Substitutions in a minibinder against Spirochaetales chorismate mutase

The target was a chorismate mutase from Spirochaetales, possibly one domain of a larger protein. Its site was a largely nonpolar face of β-strands, including V49, F77, V79 and L95, bordered by polar residues such as R11, R66, E81 and H97.

Target sequence: MMGEKQLFAIRGAVQCRNEAADITDQVSGLYDEILRLNSLDEEAIVSVVFSVTGDLDEKNPAAALRQSGRAQNLALFAVQEARVKGGLERTIRVLIHCYLPPETEIRHSYRNGAEVLRPDRAP

The starting binder had 66 residues and met this face with two helices, the loop between them and an N-terminal tail.

Starting sequence: SDMLYFEDEEDRREYFQEFMRLYQAFMQAYEENGFDAKNQGGSEEDFQATMAVFQRIYQEFMEENS

Structure prediction before any mutation:
């Protein structure tokens, strides 16, 4: 029996090479880590939205995740990040809305070069 | 509760900055491409579900900050 649930937002990011295989590996790893760190089941996920820098055009990250066998029944979407001078290159960011128990301490995930985007209070 | 939970004001502020960036990009993509969800990496159903979530959250933030 599921107890009470509350809506949370989990943030994450990863850098990749502009290669379909690397994009798939890094996006899938980021997704897997977020689920693991937060004890998050896919059934509790409301939405998954990626943003991608323009220099990563070999594979759409939402498509990559789906084709990797993950998130088969989830709302996935990807948008292109606006180009900003001095911004971090080859970066995929993710925002996940989900339901988790009220006392859950959220763990955000920043990987493979994207650790510089980690907020001060991230794990 | 249906309200989005934040541990503190710093967490809320960081989320809102990311949310607004994504929401603006999302709405721009819709205006430019309409329902061509294949170019956006999802299905039309995924797009509508995500839109509904973002619109609800946007309304809640506007009510709190108005």
């Amino acid at each position: 029996m599921m107890g009470e649930k509350q809506l949370f937002a989990i943030r994450g990011a990863v850098q990749c090479r502009n290669e379909a295989a690397d994009i798939t590996d890094q996006v899938s790893g980021l997704y897997d880590e977020i689920l693991r760190l937060n004890s998050l089941d896919e059934e509790a996920i409301v939405s998954v939205v990626f943003s991608v820098t323009g220099d990563l055009d070999e594979k759409n990250p939402a498509a990559a995740l789906r084709q990797s066998g993950r998130a088969q029944n989830l709302a996935l979407f990807a948008v292109q990040e606006a180009r900003v001078k001095g911004g971090l290159e080859r970066t995929i960011r993710v925002l996940i809305h989900c339901y988790l128990p009220p006392e859950t301490e959220i763990r955000h995930s920043y990987r493979n070069g994207a650790e510089v985007l980690r907020p001060d209070r991230a794990p | 509760s249906d309200m989005l939970y934040f541990e503190d004001e710093e967490d809320r502020r960081e989320y809102f900055q990311e949310f607004m960036r994504l929401y603006q990009a999302f709405m721009q993509a819709y205006e430019e491409n309409g329902f061509d969800a294949k170019n956006q990496g999802g299905s039309e159903e995924d797009f509508q579900a995500t839109m509904a979530v973002f619109q609800r959250i946007y309304q809640e933030f506007m009510e709190e900050n108005s």

All structures and outcomes came from computational prediction, and none was measured. Each candidate made substitutions in the reference, the best binder so far, and was compared with it.

The predicted verdict on E14->K/F54->Y was greatly reduced binding. Binder E14 had formed a salt bridge with target R11 and lain against P119, while binder F54 had rested on target V49. The model could not place the candidate reliably, so its contacts offered no explanation. A reversed charge beside an arginine and a hydroxyl beside a valine were both plausible costs. The reference stayed.

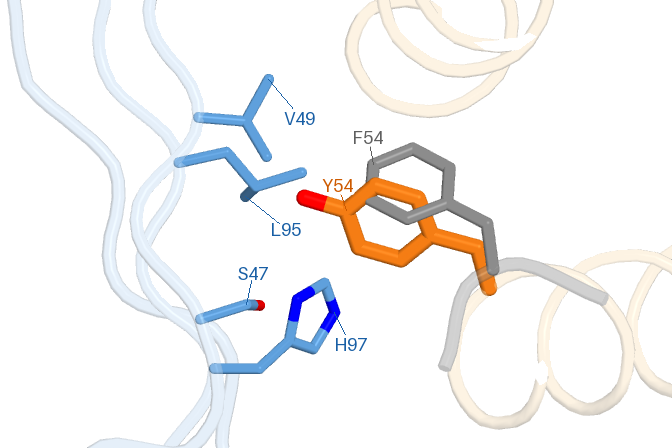
F54->Y near target S47, V49, L95 and H97, with the old side chain gray, the new one orange and target residues blue. Only one of the repeated predictions is pictured each time, with dashes for its possible hydrogen bonds; the text counts only contacts that most of the models share.

L22->I, applied to the starting binder, yielded a far looser predicted binder and was dropped. L22, in the first helix, had packed against target V49 and L95, but with isoleucine no dependable binding arrangement emerged. The two side chains are equal in size, so shape was the likely issue: isoleucine branches closer to the backbone and suits a helix less well.

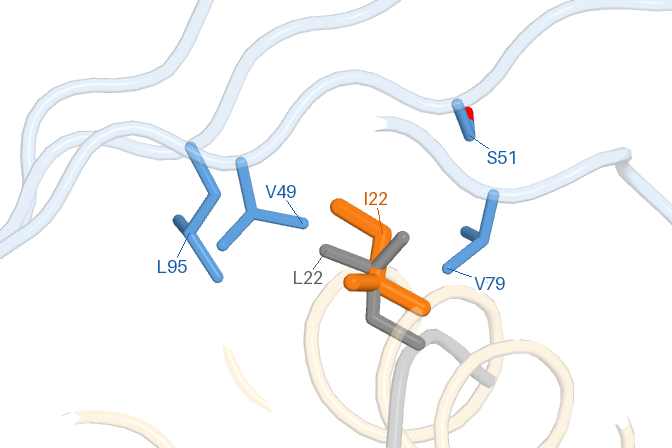
L22->I with target V49, S51, V79 and L95.

The effect of L4->A/E14->T on predicted binding was a reduction. In the binder's tail, alanine kept L4's contacts with target L7 and F8 but no longer reached A9, and neighbouring Y5 lost its backbone hydrogen bond to target L7. Binder T14 only grazed target R11, forfeiting the salt bridge. Either substitution could have contributed, and neither was kept.

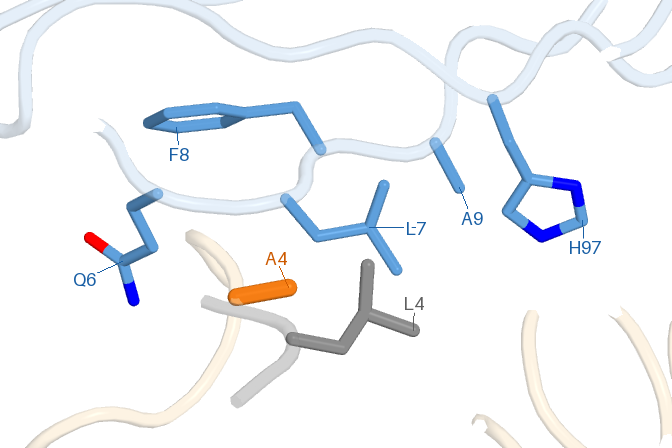
L4->A with target Q6, L7, F8, A9 and H97.

The G42->S form of the binder was predicted to grip the target more tightly. Glycine, in the connecting loop, had made no lasting contact, whereas serine hydrogen-bonded to the backbone of target L76 and lay against F77. Binder N39 also gained a hydrogen bond to target N60, although binder Q40 slipped off target F77. A small polar side chain probably helped fasten a flexible loop to the strand. This became the reference.

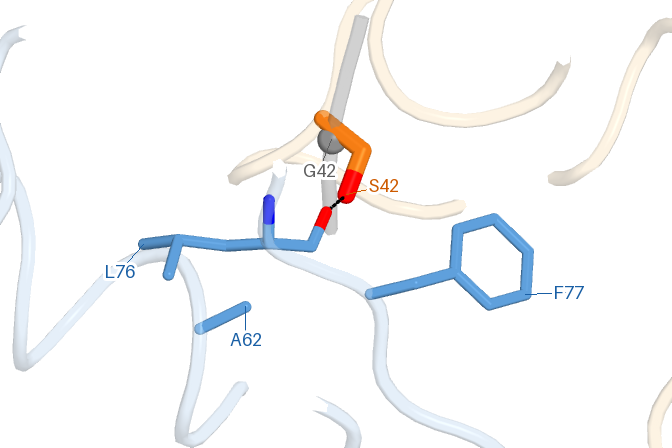
G42->S with target A62, L76 and F77.

For T50->I, the computed verdict was improved binding. Threonine, in the binder's second helix, had only brushed target V49, A75 and F77. Isoleucine packed against these and L76, though binder F54 lost contact with target H97. Exchanging a hydroxyl for a longer hydrocarbon branch apparently filled an underused nonpolar space. I50 was carried forward.

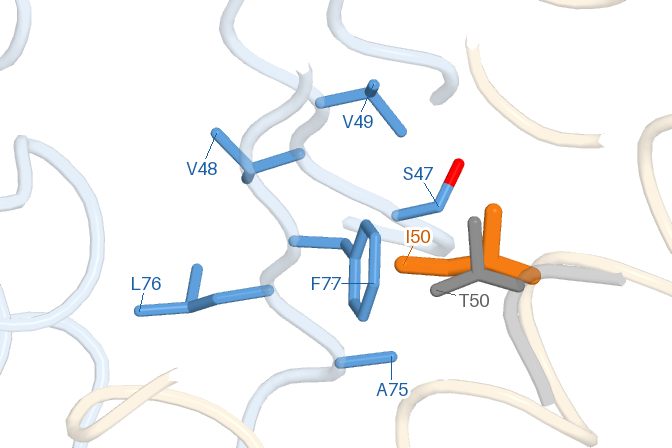
T50->I with target S47, V48, V49, A75, L76 and F77.

Applying Q40->F yielded a looser binder in the prediction. In the binder's loop, glutamine had scarcely touched target A63, and phenylalanine settled against F77. Binder N39 lost its hydrogen bond to target N60, while binder S1 and E18 gained polar contacts with target K5 and R93, respectively. These mixed changes did not clearly explain the decline, and the reference kept Q40.

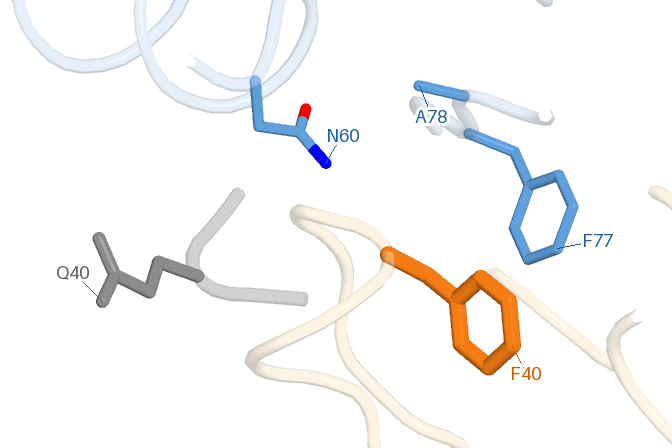
Q40->F with target N60, F77 and A78, the old binder overlaid on the new pose.

The predicted effect of Y5->K/I57->K, judged against the reference, was about neutral. Binder K5 kept tyrosine's contacts with target Q6 and F8 and the backbone hydrogen bond to L7, adding a bond to the P102 backbone. Binder K57 gave up isoleucine's contact with target H97, while binder E7 and D11 gained hydrogen bonds. Gains may have offset losses, or neither side chain may have mattered much. The pair was not adopted.

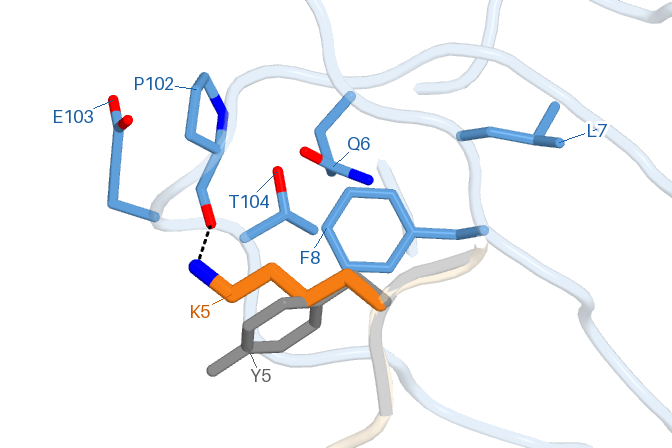
Y5->K with target Q6, L7, F8, P102, E103 and T104.

The F26->M/A29->Q form gripped the target more tightly in the model. In the binder's first helix, methionine kept phenylalanine's contacts with target F77 and V79 and also reached V49. Binder A29 had made no steady contact, but glutamine lay against target V79 and hydrogen-bonded to the backbone of A78 and Q80. Some contacts elsewhere were lost, including that of binder S42 with target F77. Flexible packing and an amide long enough to reach the strand could both have helped, and both entered the reference.

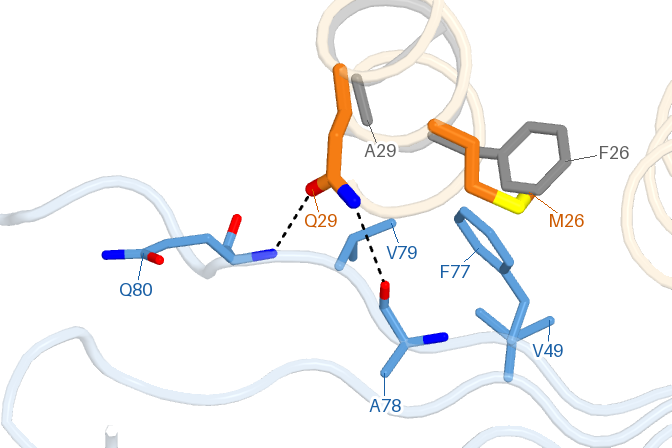
F26->M/A29->Q with target V49, F77, A78, V79 and Q80.

The verdict on E60->Q was essentially unchanged predicted binding. Neither side chain, late in the binder's second helix, made a sustained contact with the target, which probably explained why removing the charge mattered so little. E60 stayed.

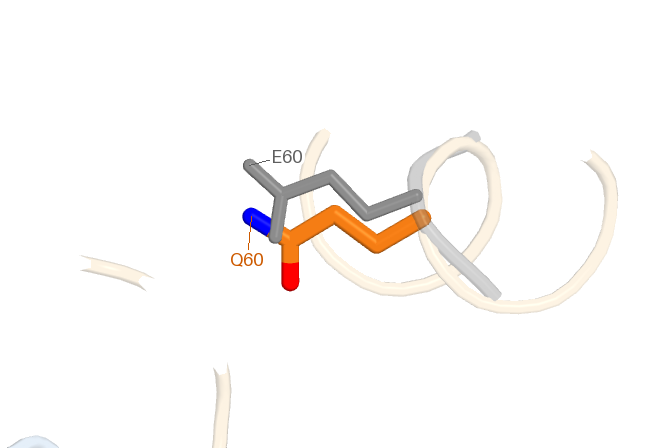
E60->Q, with no target residue close enough to be drawn.

M26->A/Q40->F, applied to the reference, yielded a tighter predicted binder. Binder A26 gave up methionine's contacts with target V49 and V79, keeping F77. Binder F40 packed on target F77, as glutamine by then did, but also covered V79 and formed a backbone hydrogen bond with A78. Binder Q29 lost its own bond to that residue.

Q40->F had been unfavourable when binder position 26 held phenylalanine, so shrinking that residue may have made room for the loop's ring. This remained an inference, since M26->A was never tried alone and Q29 had arrived in between. The pair became part of the reference.

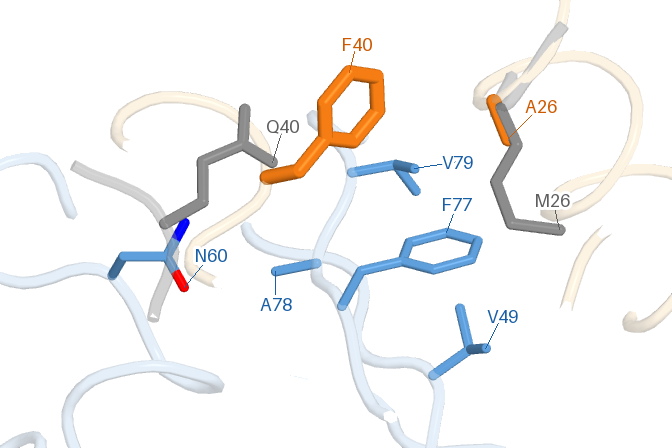
M26->A/Q40->F with target V49, N60, F77, A78 and V79.

The computed effect of S42->F/F47->A on binding was a large reduction. Both binder positions still touched target F77, but F42 lacked serine's hydrogen bond to the L76 backbone, and binder F40 lost its hold on target A78 and V79. The bulky ring may have displaced the loop, or alanine may have left a cavity where the second helix met target F77. Both were discarded.

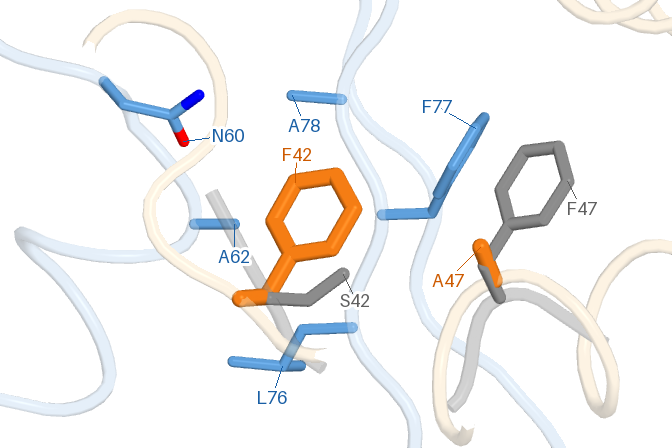
S42->F/F47->A with target N60, A62, L76, F77 and A78.

The I50->F form was predicted to grip the target far less tightly. Phenylalanine kept contact with target V49 and F77 but lost isoleucine's contacts with S47, A75 and L76. Binder Q29 also stopped packing against target V79 and Q80. With threonine apparently too small or polar and phenylalanine seemingly too bulky, this space looked suited to a medium aliphatic side chain. I50 remained.

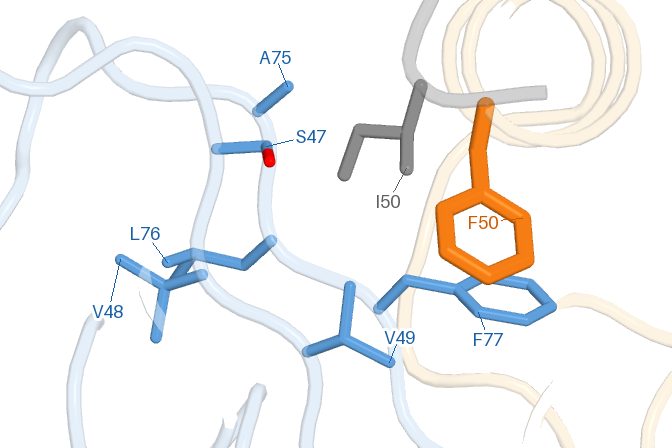
I50->F with target S47, V48, V49, A75, L76 and F77.

On R21->Q/F47->L, the predicted verdict was sharply reduced binding. Binder R21 had hydrogen-bonded to target S51 and formed a salt bridge with E81, despite the like charge of R93 nearby. The shorter, neutral glutamine made no steady contact. Binder L47 still touched target F77, but without an aromatic ring. Either loss could have mattered, and the reference was unchanged.

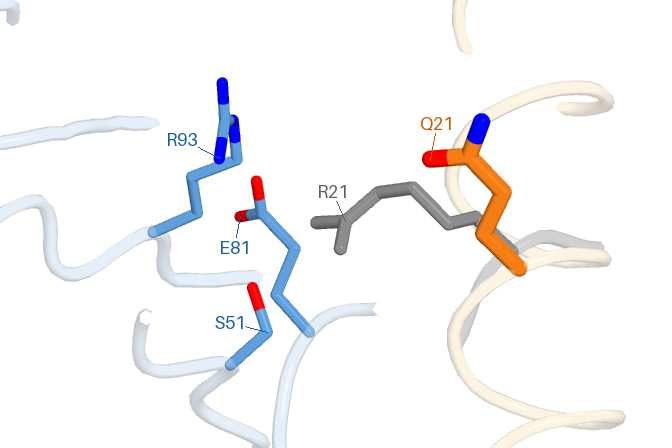
R21->Q with target S51, E81 and R93.

L4->Y/Y15->F yielded a much looser binder by prediction. Binder F15 still packed on target A9, L95 and H97 but lacked the hydroxyl that had bonded to H97. Binder Y4 made its own hydrogen bond to that histidine while losing leucine's contacts with target F8 and A9, and binder D2 left target Y99. The new bond apparently did not make up for the lost one and the rearranged tail. Neither substitution was retained.

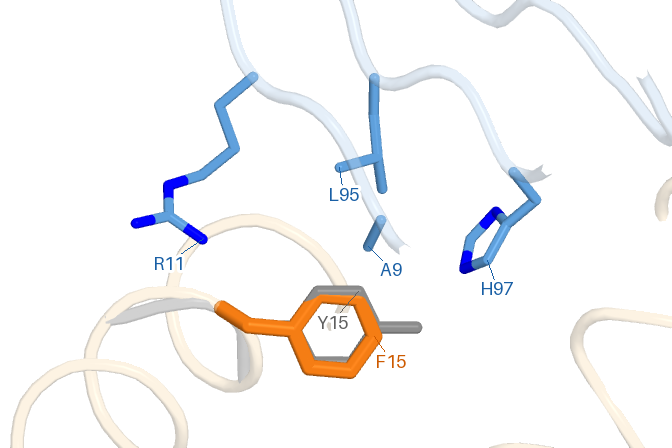
Y15->F with target A9, R11, L95 and H97.

The effect of A25->T/F47->E on modelled binding was a steep reduction. Binder T25 still met target V79 and binder E47 still met target F77, but binder F40 lost contact with target V79, as did binder Q29 with target Q80. Threonine may have crowded a close approach, and a carboxylate is a poor partner for a nonpolar ring. The pair was set aside. Every replacement of F47 had accompanied a large decline, though always alongside another substitution.

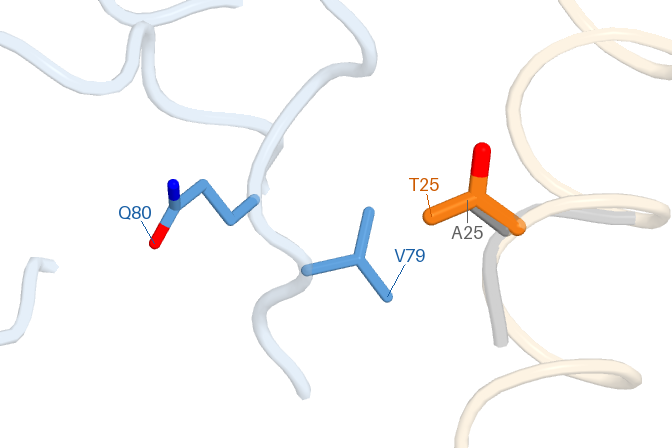
A25->T with target V79 and Q80.

The E14->K form was expected to grip the target about as tightly as the reference. Binder K14 lost the salt bridge to target R11 and only skimmed R11 and P119, so that bridge appeared dispensable. This pointed to F54->Y as the likelier problem in the first candidate, and to L4->A in the third, although the reference had changed since then. E14 was kept.

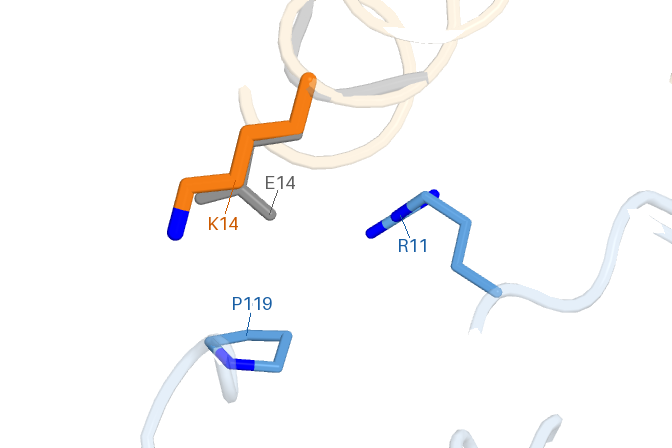
E14->K with target R11 and P119.

The best design carried F26->A, A29->Q, Q40->F, G42->S and T50->I. It was predicted to bind far better than the starting binder, with a confidently modelled interface.

Final sequence: SDMLYFEDEEDRREYFQEFMRLYQAAMQQYEENGFDAKNFGSSEEDFQAIMAVFQRIYQEFMEENS

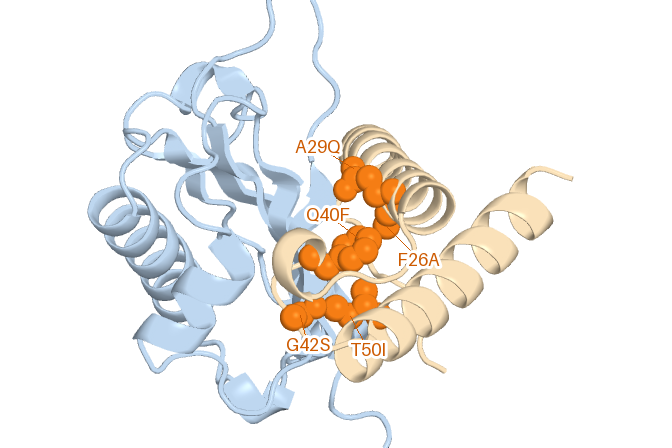
The whole final complex, with the target pale blue, the binder pale orange and side chains that differ from the start as orange spheres.

Overall, the predictions favoured closely fitted nonpolar cover over target V49, F77, V79 and L95. The clearest preferences were leucine over isoleucine at binder position 22, and isoleucine over threonine or phenylalanine at 50. They also favoured polar anchors to the target backbone around L76 to Q80: serine at binder position 42 and, less certainly, glutamine at 29. Phenylalanine at 40 was favoured with alanine at 26 and glutamine at 29, but not in the earlier binder with a ring at 26.

Paired substitutions gave weaker support for keeping binder F47 and F54 as nonpolar rings, A25 small, L4 aliphatic, Y15 able to bond to target H97, and R21 able to reach target S51 and E81. Binder positions 14 and 60, and 5 and 57 as a pair, tolerated changes of charge without predicted gain. The predictions argued for avoiding excess bulk or altered branching in the central patch, and probably polar or charged groups against its nonpolar side chains.